Interviewer: The target is toluene monooxygenase from Pseudomonadota: MDNFPLACCVQGDYGYKIIMVSETDTIAEVVKKALAGVVGYLVAPFPENTIFHARIHGSDDLLPNDVTVKDANLLKMEAIDISMGA

The starting nanobody, numbered sequentially along its chain, is: EVQLVESGGRLVRTGGSLRLSCAASGLTSDDDLTSWFRQAPGKEREVVADIIWIGGITWHADFVKGRFTISRDNAKNTVYLQMNSLKPEDTAVYYCARASLIGGEIIRHWGQGTQVTVSS

Structure prediction before any mutation:
Amino acid sequence: MDNFPLACCVQGDYGYKIIMVSETDTIAEVVKKALAGVVGYLVAPFPENTIFHARIHGSDDLLPNDVTVKDANLLKMEAIDISMGA
Amino acid sequence: EVQLVESGGRLVRTGGSLRLSCAASGLTSDDDLTSWFRQAPGKEREVVADIIWIGGITWHADFVKGRFTISRDNAKNTVYLQMNSLKPEDTAVYYCARASLIGGEIIRHWGQGTQVTVSS
């Protein structure tokens, strides 16, 4: 059940949005859910095979894509910044 | 339940400053996100700035960075938008919106808006 809220900002295009996820979602799954939540707000879709990275706002370190929300020790309403990889 | 009242919008000259207020009343939640939006005539509503209530983390749109600052006063349950170096392009109705987690659902409330007019 998706009952864990995160405040996600995808590349700063429209600011933060509350995204409901599960504690058992991996960071990769969180990114997918956040991207799905902004699809209707984007002028154009992202290029195929675009790589996204997630980090806790203010952190220099990327969140590993294969860890869960629970194992990453994320707090409810944690601010997650999502950016395109180079 | 949650009611949002914007205030502070008025006519100002180019280069002027203005502070908008968004006072919330009713039931409050620490799990929310407050945003300022604006809508100019004939244009779509656009987000200007956000603040995440827990931790006070902020975001500002690129078109206002360095000029506008969102902030909060927890004791008054009020969010502010300080607007400096105003331009005619900033003319719009400014709305605050609060997205809150209530009963496992995201519930959004809007204020009625406050008019900001920037003259040359």

Designer: Every structure and binding outcome here is a computed prediction, not a measurement.

Interviewer: The first step changes binder leucine 33, in CDR1, and isoleucine 106, in CDR3, both to tyrosine. Leu33 rests against target Tyr16, Lys17 and Ile18, and Ile106 also meets Ile18. Is predicted binding tighter, looser or the same?

Designer: It is predicted to be far looser, so the start remains the parent, the design being edited. No reliable pose emerges. The rings may be too bulky around target Ile18, though neither edit can be blamed alone.

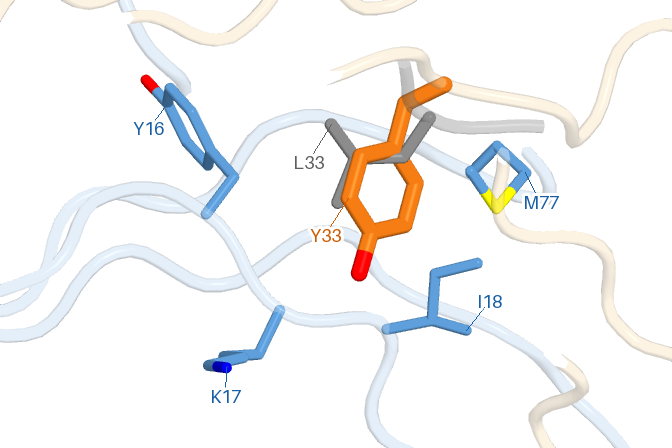
Leucine 33 to tyrosine is laid onto the parent's pose, with the old side chain gray, the new one orange, and target Tyr16, Lys17, Ile18 and Met77 blue. Each close-up shows one of several predicted models, with close polar atoms joined by dashes; some don't hold up in repeat predictions, and the text doesn't count them.

Interviewer: Would leucine 33 to isoleucine, against that same stretch of target, be expected to weaken binding?

Designer: No, far better binding is expected, and this becomes the parent. Ile33 keeps the same partners, while binder Asp50 now packs against target Gly15 and Tyr16, and binder Asp62 gains a backbone hydrogen bond with target Asp13. Branching closer to the backbone may seat the nanobody a little differently.

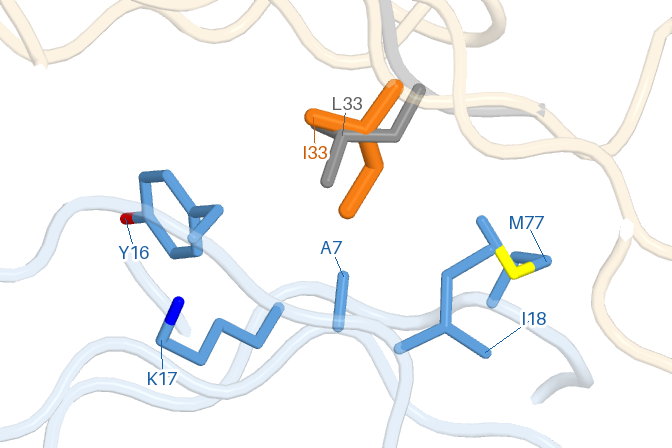
Leucine 33 to isoleucine is shown beside target Ala7, Tyr16, Lys17, Ile18 and Met77.

Interviewer: Binder Ile57, in CDR2, touches target Tyr16, His57 and Ala79, while Ile107, in CDR3, has no lasting contact. Is changing both isoleucines to serine favourable?

Designer: No, it is predicted to be very unfavourable, with no dependable pose. Small, polar serine probably cannot replace the hydrophobic packing at 57, although the edit at 107 could also unsettle CDR3.

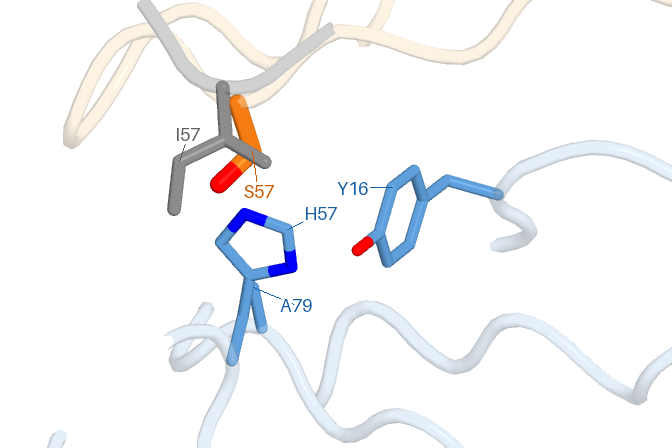
Isoleucine 57 to serine is overlaid on the parent's pose near target Tyr16, His57 and Ala79.

Interviewer: Binder Ser100, in CDR3, only grazes target Ile18. What is the verdict on serine 100 to tryptophan?

Designer: Looser, by prediction. The large ring finds no steady partner, though binder Ile33 picks up target Met77. These contacts do not explain the decline.

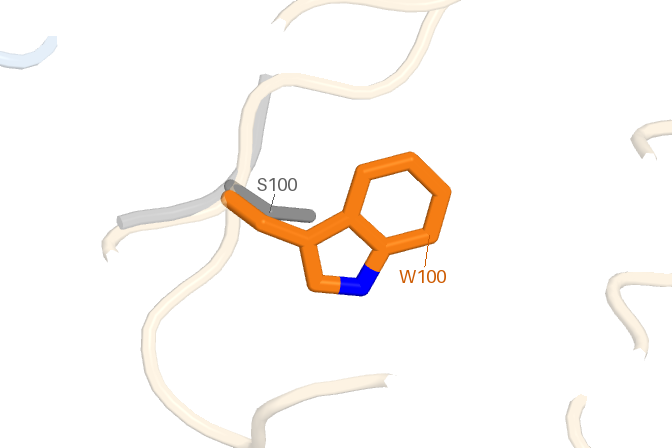
Serine 100 to tryptophan is shown with no target residue near enough to draw.

Interviewer: Its neighbour Ala99 also brushes target Ile18. Would alanine 99 to serine be expected to bind less well than the parent?

Designer: No, comparable binding is expected, and the parent stays. Serine makes the same glancing contact, so the added hydroxyl seems to matter little.

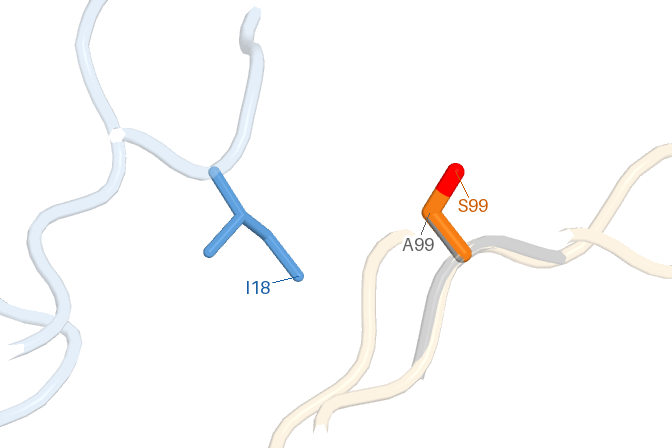
Alanine 99 to serine appears beside target Ile18.

Interviewer: Next come isoleucine 33 to leucine and glycine 104 to serine. Binder Ile33 lies against target Tyr16, Lys17 and Ile18, and Gly104, in CDR3, has no stable partner. Is the pair favourable?

Designer: It is predicted to be neutral, so neither is kept. Leu33 holds the same partners, Ser104 skims target Asn3 and Met20, and binder Asp50 loses its packing against target Gly15. Given isoleucine's earlier advantage, Ser104 may be compensating, but it is not tested alone.

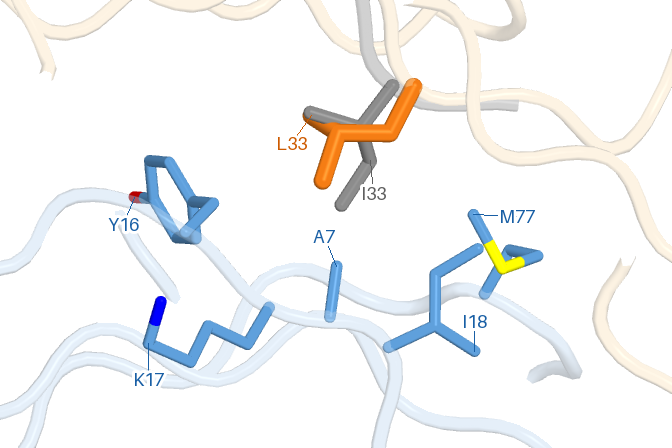
Isoleucine 33 to leucine is shown with target Ala7, Tyr16, Lys17, Ile18 and Met77.

Interviewer: Now the same isoleucine 33 goes to tyrosine, and tryptophan 59 to alanine. Binder Trp59, in CDR2, spreads across target Cys9 and the loop from Asp13 to Tyr16. Is modelled binding tighter, looser or the same?

Designer: Far looser in the prediction, with no trustworthy pose. Alanine removes a broad packing surface, and tyrosine may crowd position 33. Either could be responsible.

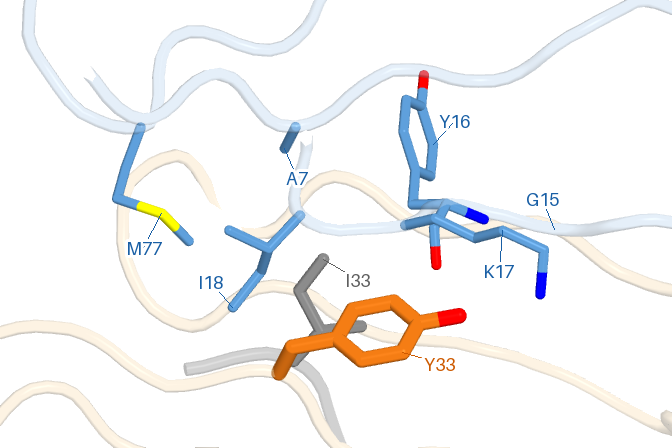
Isoleucine 33 to tyrosine is laid onto the parent's pose among target Ala7, Gly15 through Ile18, and Met77.

Interviewer: Binder Asp50, in CDR2, sits against target Gly15 and Tyr16 and hydrogen bonds to the Tyr16 backbone. Is weaker binding expected from aspartate 50 to isoleucine, together with alanine 99 to valine beside target Ile18?

Designer: Yes, much weaker binding is predicted, and the nanobody cannot be placed with confidence. An isoleucine side chain cannot make that hydrogen bond, which is a plausible cause, though valine may contribute.

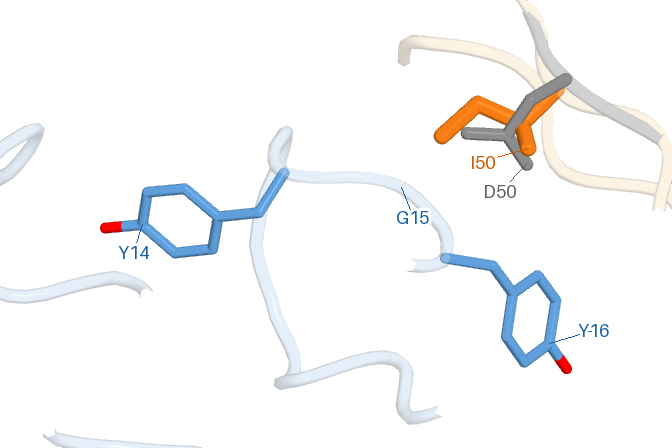
Aspartate 50 to isoleucine is overlaid on the parent's pose by target Tyr14, Gly15 and Tyr16.

Interviewer: Could you say whether tryptophan 59 to lysine, replacing the ring over target Cys9 and the nearby loop, is favourable?

Designer: It is predicted to be unfavourable. Lys59 reaches target Cys9, Gly15 and Tyr16 but gives up Asp13 and Tyr14. Binder Asp50 stops packing against target Tyr16, and binder Asp62 loses its hydrogen bond with target Asp13, along with the close approach of their like charges. A slender, flexible chain probably covers the loop less fully than a flat ring.

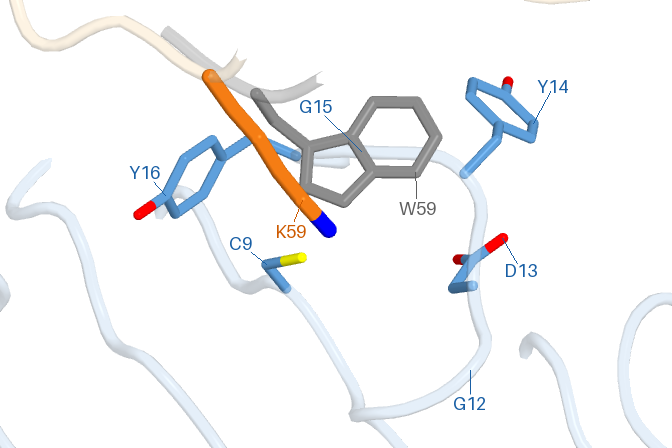
Tryptophan 59 to lysine is shown against target Cys9 and Gly12 through Tyr16.

Interviewer: Binder Asp31, in CDR1, leans on target Met77. Give a verdict on aspartate 31 to asparagine.

Designer: Predicted binding is about the same, so the parent stands. The similarly shaped Asn31 still meets Met77, which suggests that this contact does not need the charge.

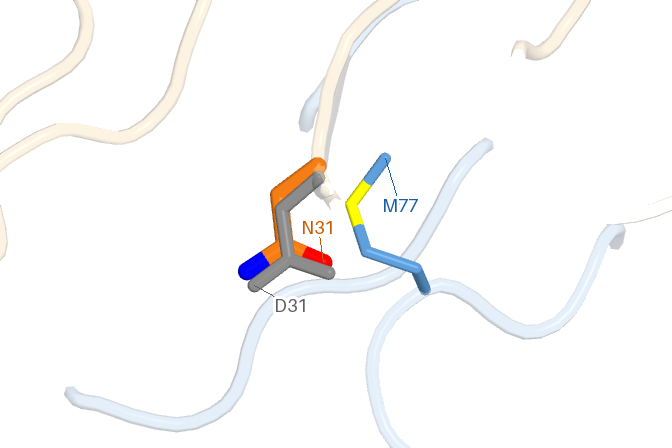
Aspartate 31 to asparagine appears next to target Met77.

Interviewer: Also in CDR1, Asp32 lightly touches target Met77, while Ile33 covers target Tyr16 through Ile18. Would aspartate 32 to valine with isoleucine 33 to leucine be expected to bind less well?

Designer: Yes, weaker binding is predicted, and the pose changes. Val32 takes up target Pro5, Ile18 and Met77, while Leu33 moves to target Lys76 and Met77. The new hydrophobic side chain may draw CDR1 into another register, but the edits' effects cannot be separated.

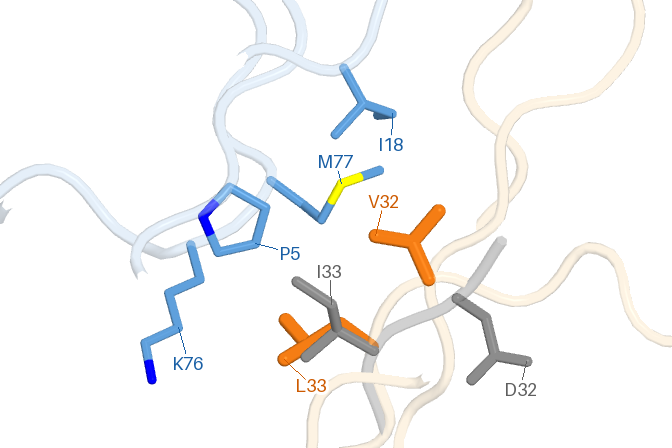
Isoleucine 33 to leucine and aspartate 32 to valine are shown near target Pro5, Ile18, Lys76 and Met77, with the old binder laid onto the new pose.

Interviewer: Binder Ile52, in CDR2, nestles among target Ala7, Tyr16 and Ala79. Is isoleucine 52 to leucine favourable when paired with serine 100 to tyrosine, at the edge of target Ile18?

Designer: The prediction is neutral, and neither is carried forward. Leu52 retains only Tyr16, and Tyr100 just grazes Ile18. Binder Ile57 loses target Ala79 while binder Ala61 gains target Asp13, so the changes may offset each other.

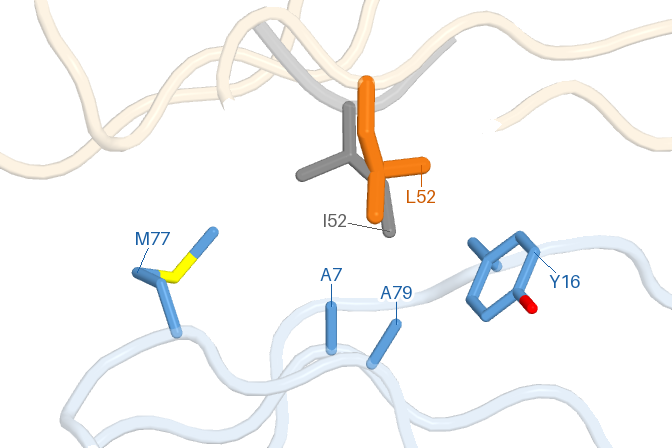
Isoleucine 52 to leucine is shown among target Ala7, Tyr16, Met77 and Ala79.

Interviewer: In that same niche, is isoleucine 52 to phenylalanine predicted to be tighter, looser or the same?

Designer: Far looser, as modelled, and no convincing pose forms. Since leucine appears tolerated, the space beside target Tyr16 probably takes a medium aliphatic chain but not a rigid aromatic ring.

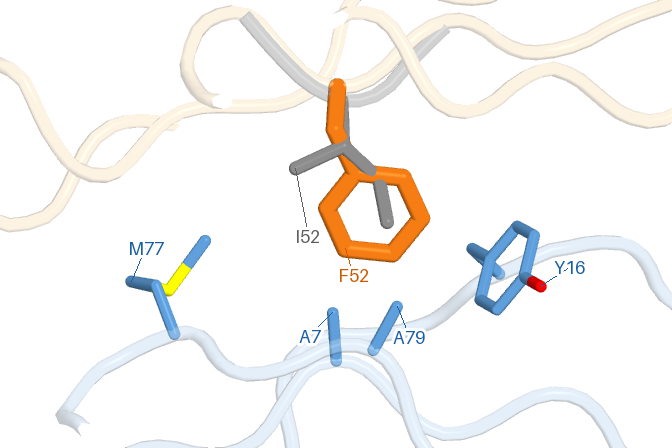
Isoleucine 52 to phenylalanine is laid onto the parent's pose near target Ala7, Tyr16, Met77 and Ala79.

Interviewer: Back over target Cys9 and the Asp13 to Tyr16 loop, would tryptophan 59 to histidine be expected to weaken binding?

Designer: Yes, far weaker binding is expected. His59 leaves those partners and only brushes target Asn3 and Lys76. Binder Asp62 loses its hydrogen bond with target Asp13, although binder Ile33 gains target Met77. The smaller, more polar ring may lack both tryptophan's area and lysine's reach.

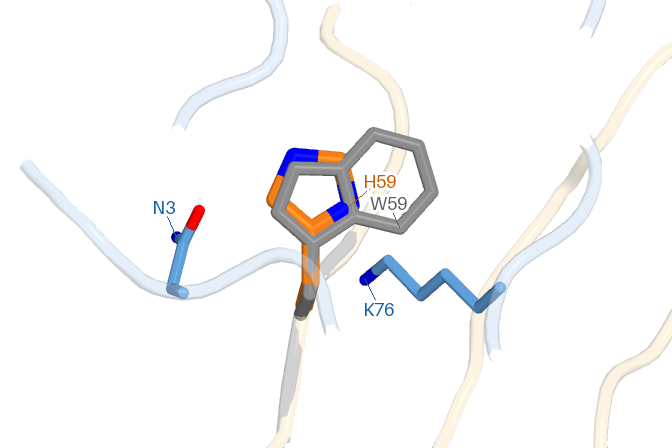
Tryptophan 59 to histidine is shown by target Asn3 and Lys76, with the old binder laid onto the new pose.

Interviewer: Is aspartate 50 to valine on its own favourable, at the position that bonds to the backbone of target Tyr16?

Designer: No, it is predicted to be strongly unfavourable, leaving no reliable pose. This step isolates position 50. Valine probably leaves a target backbone group covered but without a hydrogen bond partner, as isoleucine would.

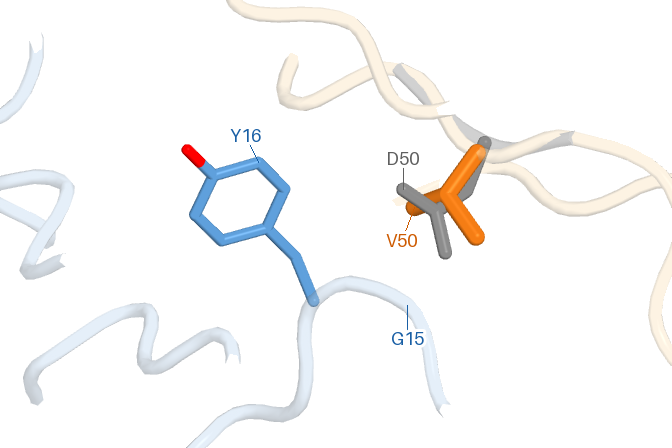
Aspartate 50 to valine is overlaid on the parent's pose beside target Gly15 and Tyr16.

Interviewer: Binder Trp53 and Gly55, in CDR2, make no persistent target contact. What is the verdict on tryptophan 53 to serine with glycine 55 to asparagine?

Designer: Tighter, by prediction, and this becomes the parent. Ser53 still has no steady partner, Asn55 lightly meets target Met77 and Ala79, and binder Ile33 adds packing against Met77. CDR2 may settle more comfortably, but neither edit can take the credit alone.

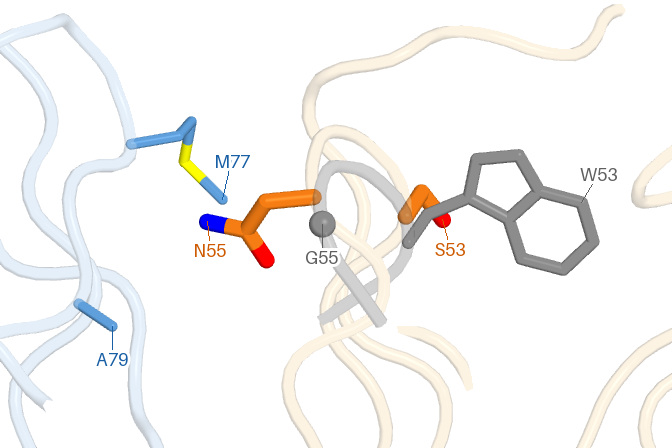
Glycine 55 to asparagine and tryptophan 53 to serine appear with target Met77 and Ala79.

Interviewer: In this parent, Trp59 still covers target Cys9 and Asp13 through Tyr16. Is weaker binding expected from tryptophan 59 to lysine here?

Designer: Yes, weaker binding is predicted. Lysine again keeps Cys9, Gly15 and Tyr16 but misses Asp13 and Tyr14, and binder Asp62 loses its hydrogen bond and like-charge approach to target Asp13. The repeat suggests that covering the whole loop matters in both parents.

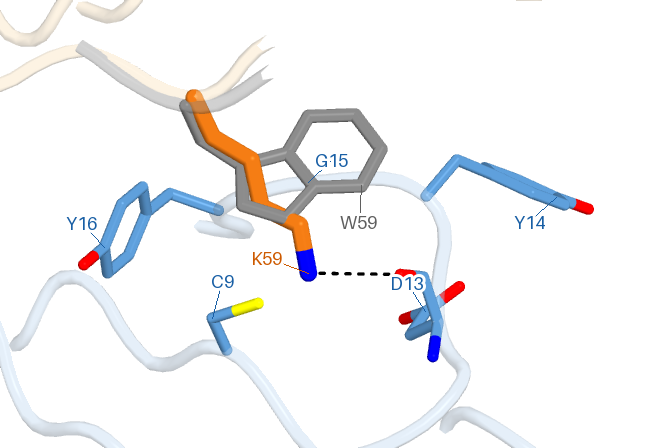
Tryptophan 59 to lysine is shown against target Cys9 and Asp13 through Tyr16.

Interviewer: Which design ranks best overall?

Designer: It carries leucine 33 to isoleucine, tryptophan 53 to serine and glycine 55 to asparagine. It is predicted to bind far better than the start, with a confidently modelled interface: EVQLVESGGRLVRTGGSLRLSCAASGLTSDDDITSWFRQAPGKEREVVADIISINGITWHADFVKGRFTISRDNAKNTVYLQMNSLKPEDTAVYYCARASLIGGEIIRHWGQGTQVTVSS

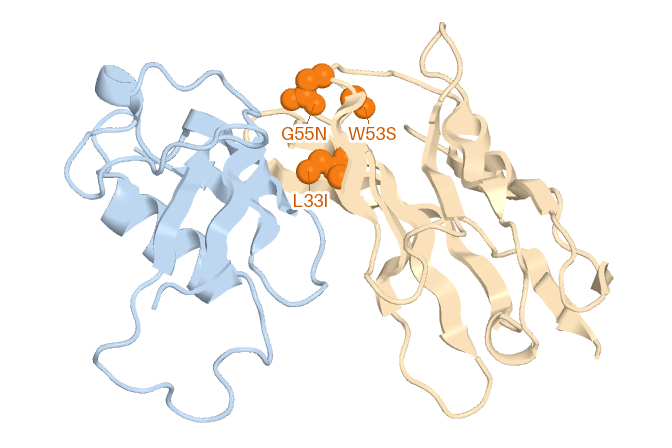
The final complex shows the target in pale blue and the binder in pale orange, with side chains that differ from the start as orange spheres.

Interviewer: What does this target want from a binder?

Designer: The predictions favour surrounding target Tyr16 with medium aliphatic side chains, isoleucine at binder positions 33, 52 and 57. They favour aspartate at 50 for its hydrogen bond to the target backbone, and tryptophan at 59 to span the adjoining loop. Around this core, binder Val47 meets target Tyr14, binder Asp62 bonds with target Asp13, binder Leu101 covers target Pro5 and Met20, and binder Ile106 rests on target Ile18. Serine at 53 and asparagine at 55 are favoured as a pair, while 31 and 99 tolerate conservative edits.

The predictions disfavour an aliphatic residue at binder position 50, phenylalanine at 52, smaller replacements at 59 and tryptophan at 100. Tyrosine at 33 or 106, serine at 57 or 107, and valine at 32 also look risky, though that evidence comes only from paired edits.